The target is the curli assembly protein CsgC from Gammaproteobacteria.

Target sequence: MLLLWLSLSPSGWAGESEPAKEAKVIPKISLNVQQGPTGLSLAPTLQSDQSGVVTFALDLWSQGAGGRSHQRQSGEAELVANRPHGVGRLSLGLACPYQARIRLQLWQGALLLSEIDQTFECPSSP

Starting minibinder sequence: GPKPEVRDVRFSRGEDTSVLVIEDGTLHIELTAYGASFEDVLERVRRDLPFQLDEETWERIKRLAREALERVRRQ

Folding the sequences together gives this model.
Amino acid sequence: MLLLWLSLSPSGWAGESEPAKEAKVIPKISLNVQQGPTGLSLAPTLQSDQSGVVTFALDLWSQGAGGRSHQRQSGEAELVANRPHGVGRLSLGLACPYQARIRLQLWQGALLLSEIDQTFECPSSP
Amino acid sequence: GPKPEVRDVRFSRGEDTSVLVIEDGTLHIELTAYGASFEDVLERVRRDLPFQLDEETWERIKRLAREALERVRRQ
């Protein structure tokens, strides 16, 4: 009986004084990756239902015949509500086999708003 | 996009890493290559940047890279 009470801890907060006053805009990230046997490209876009400025950090780790590398791009994106905004573009000439990890982080000040982290692989020839 | 306005280029080389930093107004780019030869680092820079460099900027990057490599050899 007491356990049911704990599981029913009220969320009747939906009333007054909503501290979600600045319900953080969480932009939607689309990486738009095109992967092939001679390389990998991406054209990330951000879209939010609210306008505002965010900062981004784009990381690419790659490993292949040309060795291992890491690229980081950072900057500001001034978003316009409901319009796609492109940030950072990458085009890599990579011969298979390769592995690439792409991470895009969005920040507002010190607050992490959104993150996507994906790995792409091209195995040896068929 | 518009032509990049490259404001600063820094290159450093350690024993098994090379780091190139490029700042273009509000854009900051840091490229790290591991275990790469001098030529491999330069090829990666030209290939992997999100914009094309004009020849003057490219020659400056090559010069900075050679100077950084020479500093590492003397240490």

None of these binders has been made or tested, so every structure and every effect on binding is a computed prediction.

The first candidate makes the replacement Y34S in the starting design, which serves as the template until a better design displaces it. Y34, on the binder's third strand, forms a backbone hydrogen bond with target R68 and rests against R68 and S69. The replacement is predicted to impair binding, and the candidate cannot be placed reliably on the target. Serine could make the same backbone bond, so the loss probably lies in the broad surface of the aromatic ring.

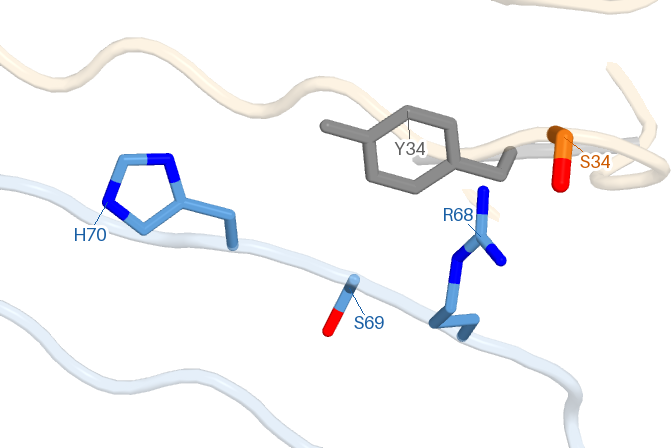
Y34S is laid onto the template's position beside target R68, S69 and H70, with the old side chain gray, the new one orange and target residues blue. Dashes in these pictures mark polar contacts in a single prediction; the description keeps to bonds found in a majority of the models.

R44G alters the binder's first helix, where the arginine hydrogen-bonds to the backbone of target G66 and R68. The modelled interface deteriorates, leaving no dependable bound arrangement. Glycine has no side chain to make these bonds, and its flexibility may also loosen the helix.

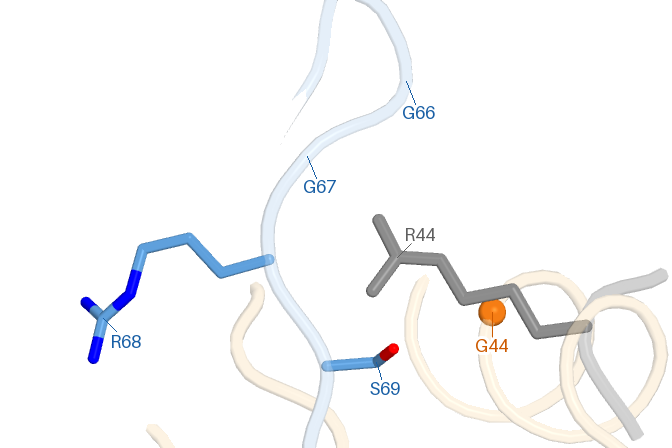
R44G is shown with target G66, G67, R68 and S69.

On the third strand, L27H replaces a leucine that only grazes target F56, Q73 and S74. This candidate is predicted to bind more weakly, and its position on the target is uncertain. A polar imidazole may suit the neighbourhood of F56 less well than leucine does, though such light contacts offer limited evidence.

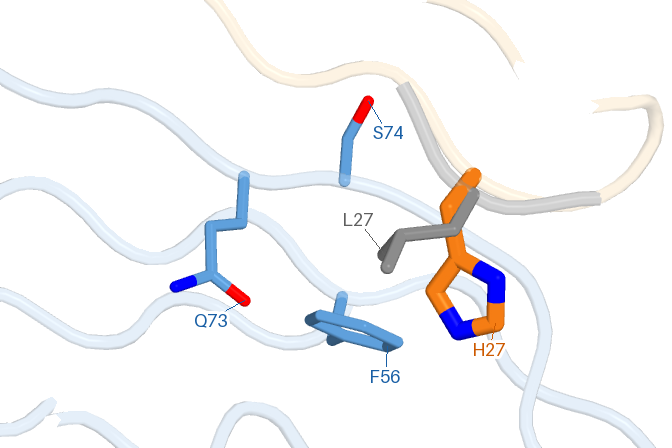
L27H appears beside target F56, Q73 and S74.

R44N returns to the helix arginine that reaches the backbone of target G66 and R68. The replacement is predicted to impair binding, and no clear binding mode emerges. Asparagine can donate hydrogen bonds, but it is short and uncharged. Taken with the glycine result, this suggests that the site depends on arginine's reach, its charge or both.

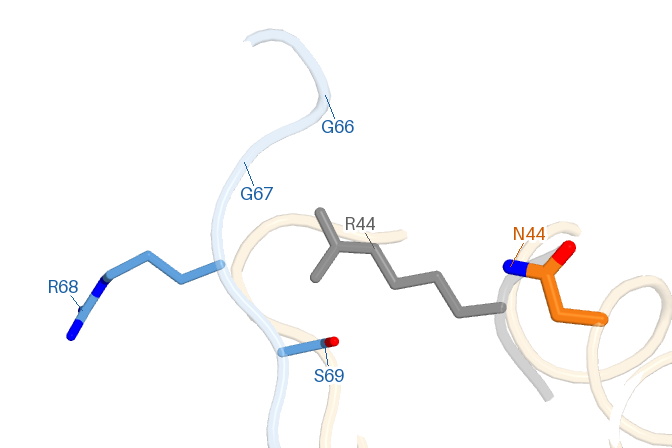
R44N is drawn with the target segment from G66 to S69.

A33D changes a third-strand alanine that lightly brushes target R68 and S69. The modelled interface deteriorates, and the new contacts cannot be assigned with confidence. An acid near target R68 might seem attractive, but proximity does not guarantee a salt bridge. Aspartate is a poor strand former and is costly to strip of water, either of which could explain the result.

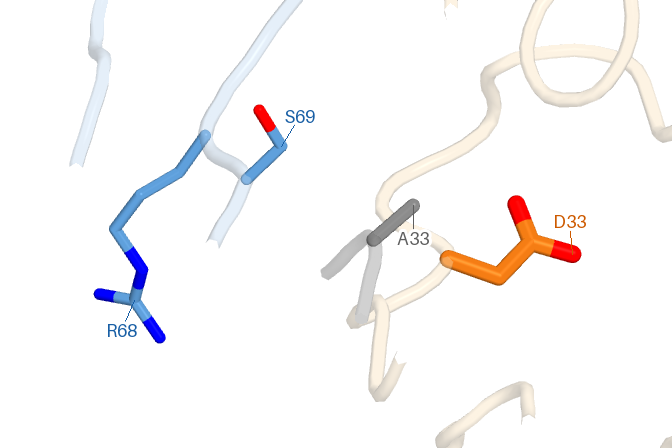
A33D is overlaid on the template's position next to target R68 and S69.

The neighbouring binder residue, T32, pairs through its backbone with target H70. With T32N, the binder is predicted to bind more weakly and has no well-defined placement. Threonine's branched side chain favors an extended backbone more than asparagine's does, so the replacement may undermine the shape that strand pairing requires.

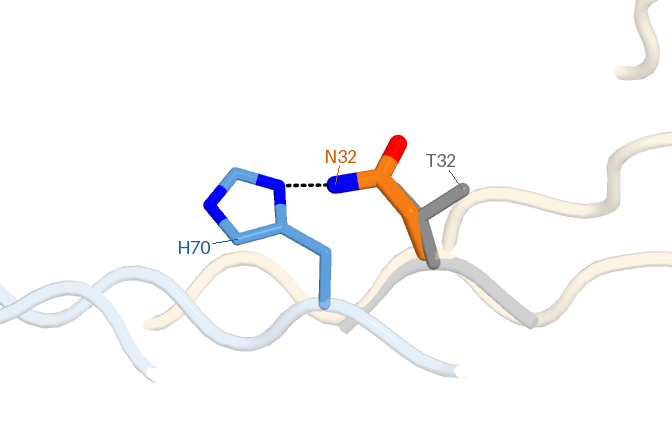
T32N is shown with target H70.

R47M replaces a first-helix arginine in marginal contact with target S91 and G93. Predicted binding is essentially unchanged, and the starting design remains the template. Methionine makes similarly faint contact, with target S91 and L92, which suggests that neither side chain contributes much here.

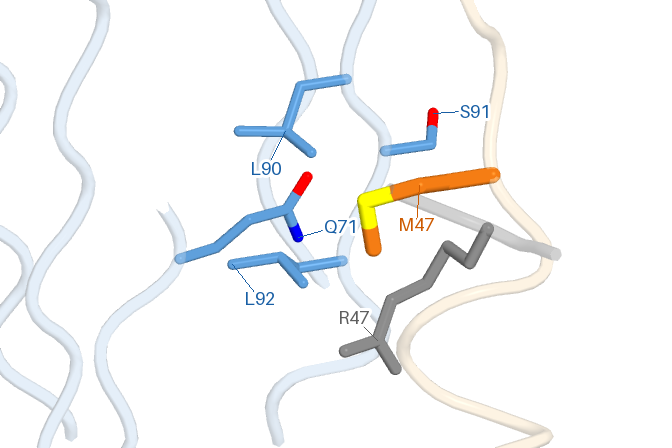
R47M is shown near target Q71, L90, S91 and L92, with the template laid onto the candidate's position.

Farther along the same helix, P50K replaces a proline that lies against target Q73. The modelled interface improves greatly, and this candidate becomes the template. K50 sits against target S91, and new hydrogen bonds appear elsewhere: binder R44 bonds to target S69, while binder D48 gains a bond to target Q71 and pairs backbone to backbone with S91. Proline restricts the main chain and lacks an amide hydrogen, so its removal plausibly lets this segment settle against the target strand that carries S91. The gain may owe as much to losing proline as to adding lysine.

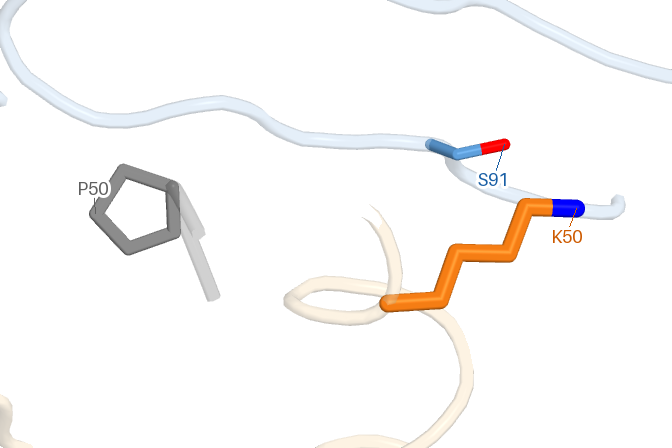
P50K is shown beside target S91, with the template laid onto the candidate's position.

A33Y revisits the third-strand alanine that barely reaches target R68 and S69. The candidate is predicted to bind more tightly, so Y33 joins K50 in the template. The tyrosine rests on target S69, although binder R44 loses its hydrogen bond to that residue and binder Q52 loses its contact with target R89. Unlike aspartate, tyrosine is well suited to a strand and offers a large uncharged surface, advantages that seem to outweigh those losses.

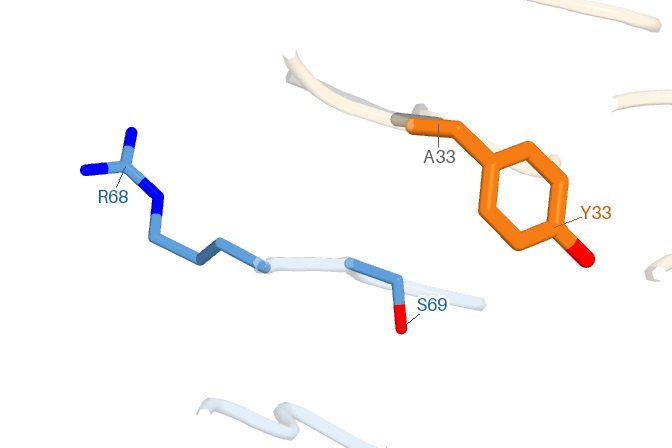
A33Y appears with target R68 and S69.

D24L lies on the binder's second strand, where the aspartate has no lasting contact with the target. The replacement is predicted to improve binding and is carried forward with Y33 and K50. Leucine makes no lasting contact either, so the contacts do not explain the gain. An effect on the binder's own fold or charge is possible.

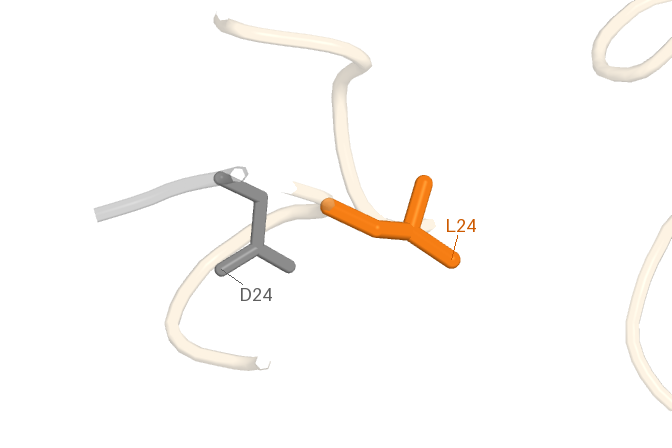
D24L is shown with no target residue close enough to be drawn.

In this template, R47 hydrogen-bonds through its backbone to target S91 and leans on G93. When R47M is tried in this setting, the modelled interface holds about level, and the template keeps arginine. Methionine preserves the bond to S91 but not the contact with G93. The useful interaction at this position therefore appears to belong to the main chain.

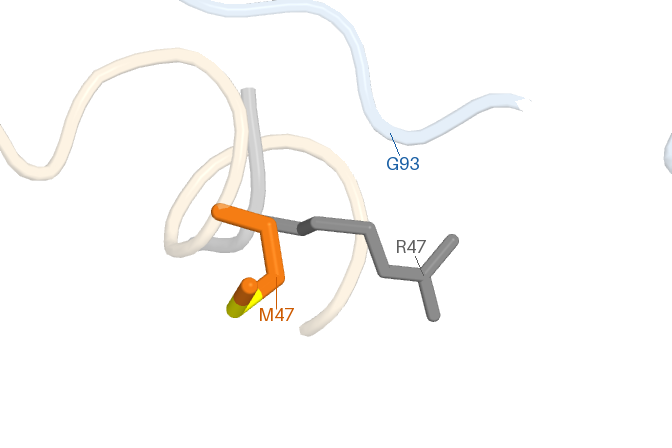
R47M is drawn next to target G93.

Q52L replaces a first-helix glutamine that hydrogen-bonds to target Q73. There is little change in predicted binding, and the replacement is not adopted. Leucine gives up the hydrogen bond and lies against target R89 instead, apparently trading one modest interaction for another of similar worth.

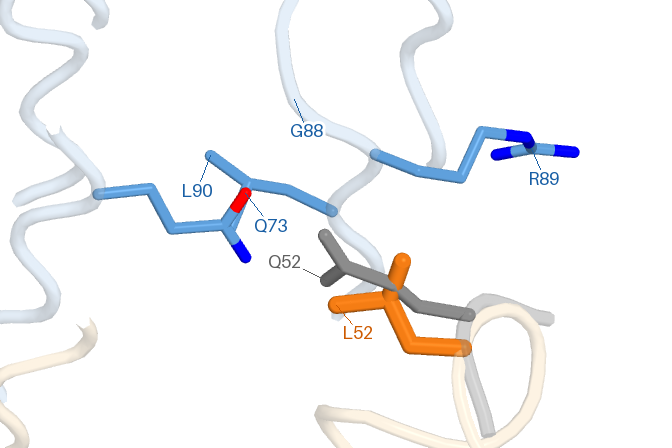
Q52L is shown among target Q73, G88, R89 and L90.

F51Y adds a hydroxyl to the adjacent binder residue, whose ring presses against target R89 and S91. The candidate is predicted to bind about as tightly as the template, which retains F51. Tyrosine touches the same target residues, suggesting that the shared ring does the work and the hydroxyl is merely tolerated.

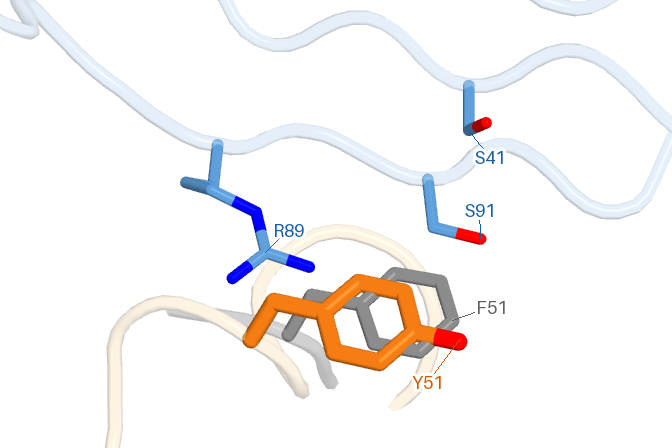
F51Y appears with target S41, R89 and S91.

In the middle of the third strand, L31R replaces a leucine nestled against target Q71. The modelled interface deteriorates sharply, and no trustworthy bound arrangement remains. A likely reason is that the long, charged arginine cannot be accommodated or adequately solvated in a space that suits a compact nonpolar side chain.

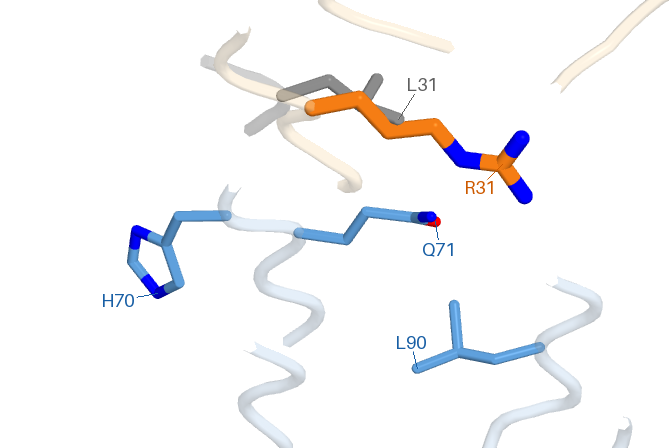
L31R is shown with target H70, Q71 and L90.

Q52R puts arginine in place of the helix glutamine that bonds to target Q73. This replacement is predicted to impair binding. R52 only skims target Q73, G88 and R89, and binder R47 loses its backbone hydrogen bond to target S91. Since leucine gives up the Q73 bond without penalty, that loss alone is an unlikely cause. Repulsion from the positively charged target R89, with some disturbance around S91, fits both results better.

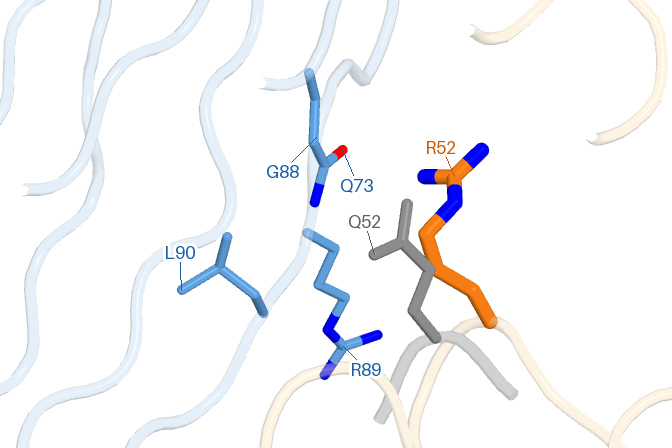
Q52R is drawn beside target Q73, G88, R89 and L90.

L49D changes a first-helix leucine that has only slight contact with target Q71 and Q73. The candidate is predicted to bind far more weakly, and the template stands. D49 hydrogen-bonds to target Q71 and pairs with the backbone of S91, while binder Q52 comes to rest on target R89. However, binder R47 and D48 lose their backbone bonds to S91, and Q52 loses its bond to target Q73. Leucine may hold this segment in shape through nonpolar packing, and the new bonds apparently cannot repay the rearrangement that a charge causes.

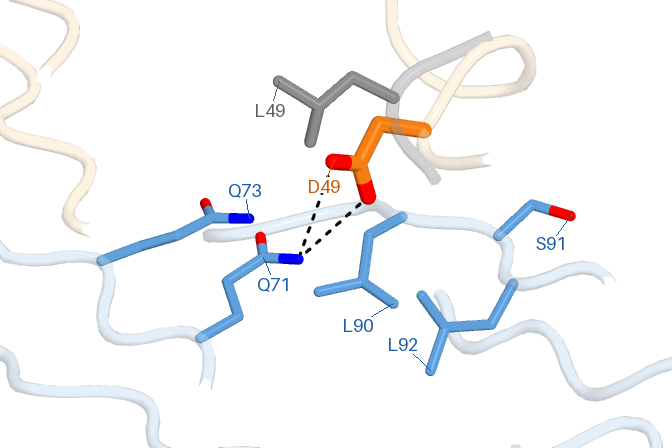
L49D is shown with target Q71, Q73, L90, S91 and L92.

The best design overall carries D24L, A33Y and P50K. It is predicted to bind far more tightly than the starting design, and its interface is modelled with confidence.

Final minibinder sequence: GPKPEVRDVRFSRGEDTSVLVIELGTLHIELTYYGASFEDVLERVRRDLKFQLDEETWERIKRLAREALERVRRQ

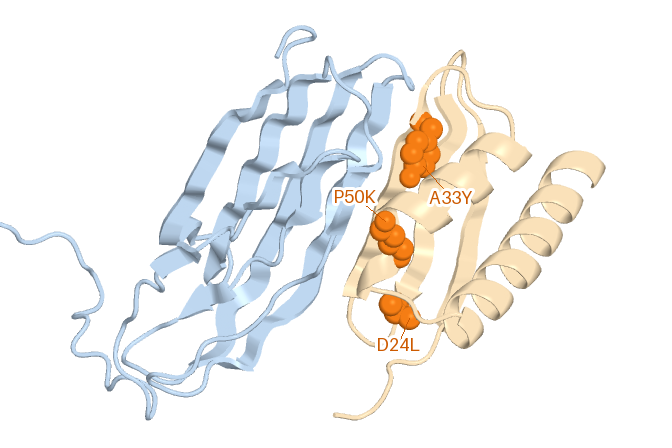
The final complex is shown with the target pale blue, the binder pale orange and the side chains that differ from the start as orange spheres.

The predictions favor a binder whose third strand runs alongside the target strand from R68 to S74, with binder H28, E30, T32 and Y34 pairing through their backbones with target S74, R72, H70 and R68, respectively. The preferred side chains suit a strand and cover the target's surface: threonine at binder position 32, tyrosines at 33 and 34 near target S69, and nonpolar L27, I29 and L31 against the patch formed by target F56, Q71 and Q73. Histidine at 27, arginine at 31, asparagine at 32, aspartate at 33 and serine at 34 are all disfavored.

On the binder's first helix, the predictions favor a long arginine at 44 to reach the backbone of target G66, and a main chain at 47 and 48 that can bond to target S91. That arrangement goes with leucine rather than aspartate at 49, and lysine rather than proline at 50. Binder position 47 accepts arginine or methionine, 51 accepts either phenylalanine or tyrosine against target R89 and S91, and 52 accepts glutamine or leucine but fares worse with arginine. Away from the interface, leucine is preferred to aspartate at 24. The replacements most to be avoided are those that put a charge in place of binder L31 or L49, which bring the largest predicted losses.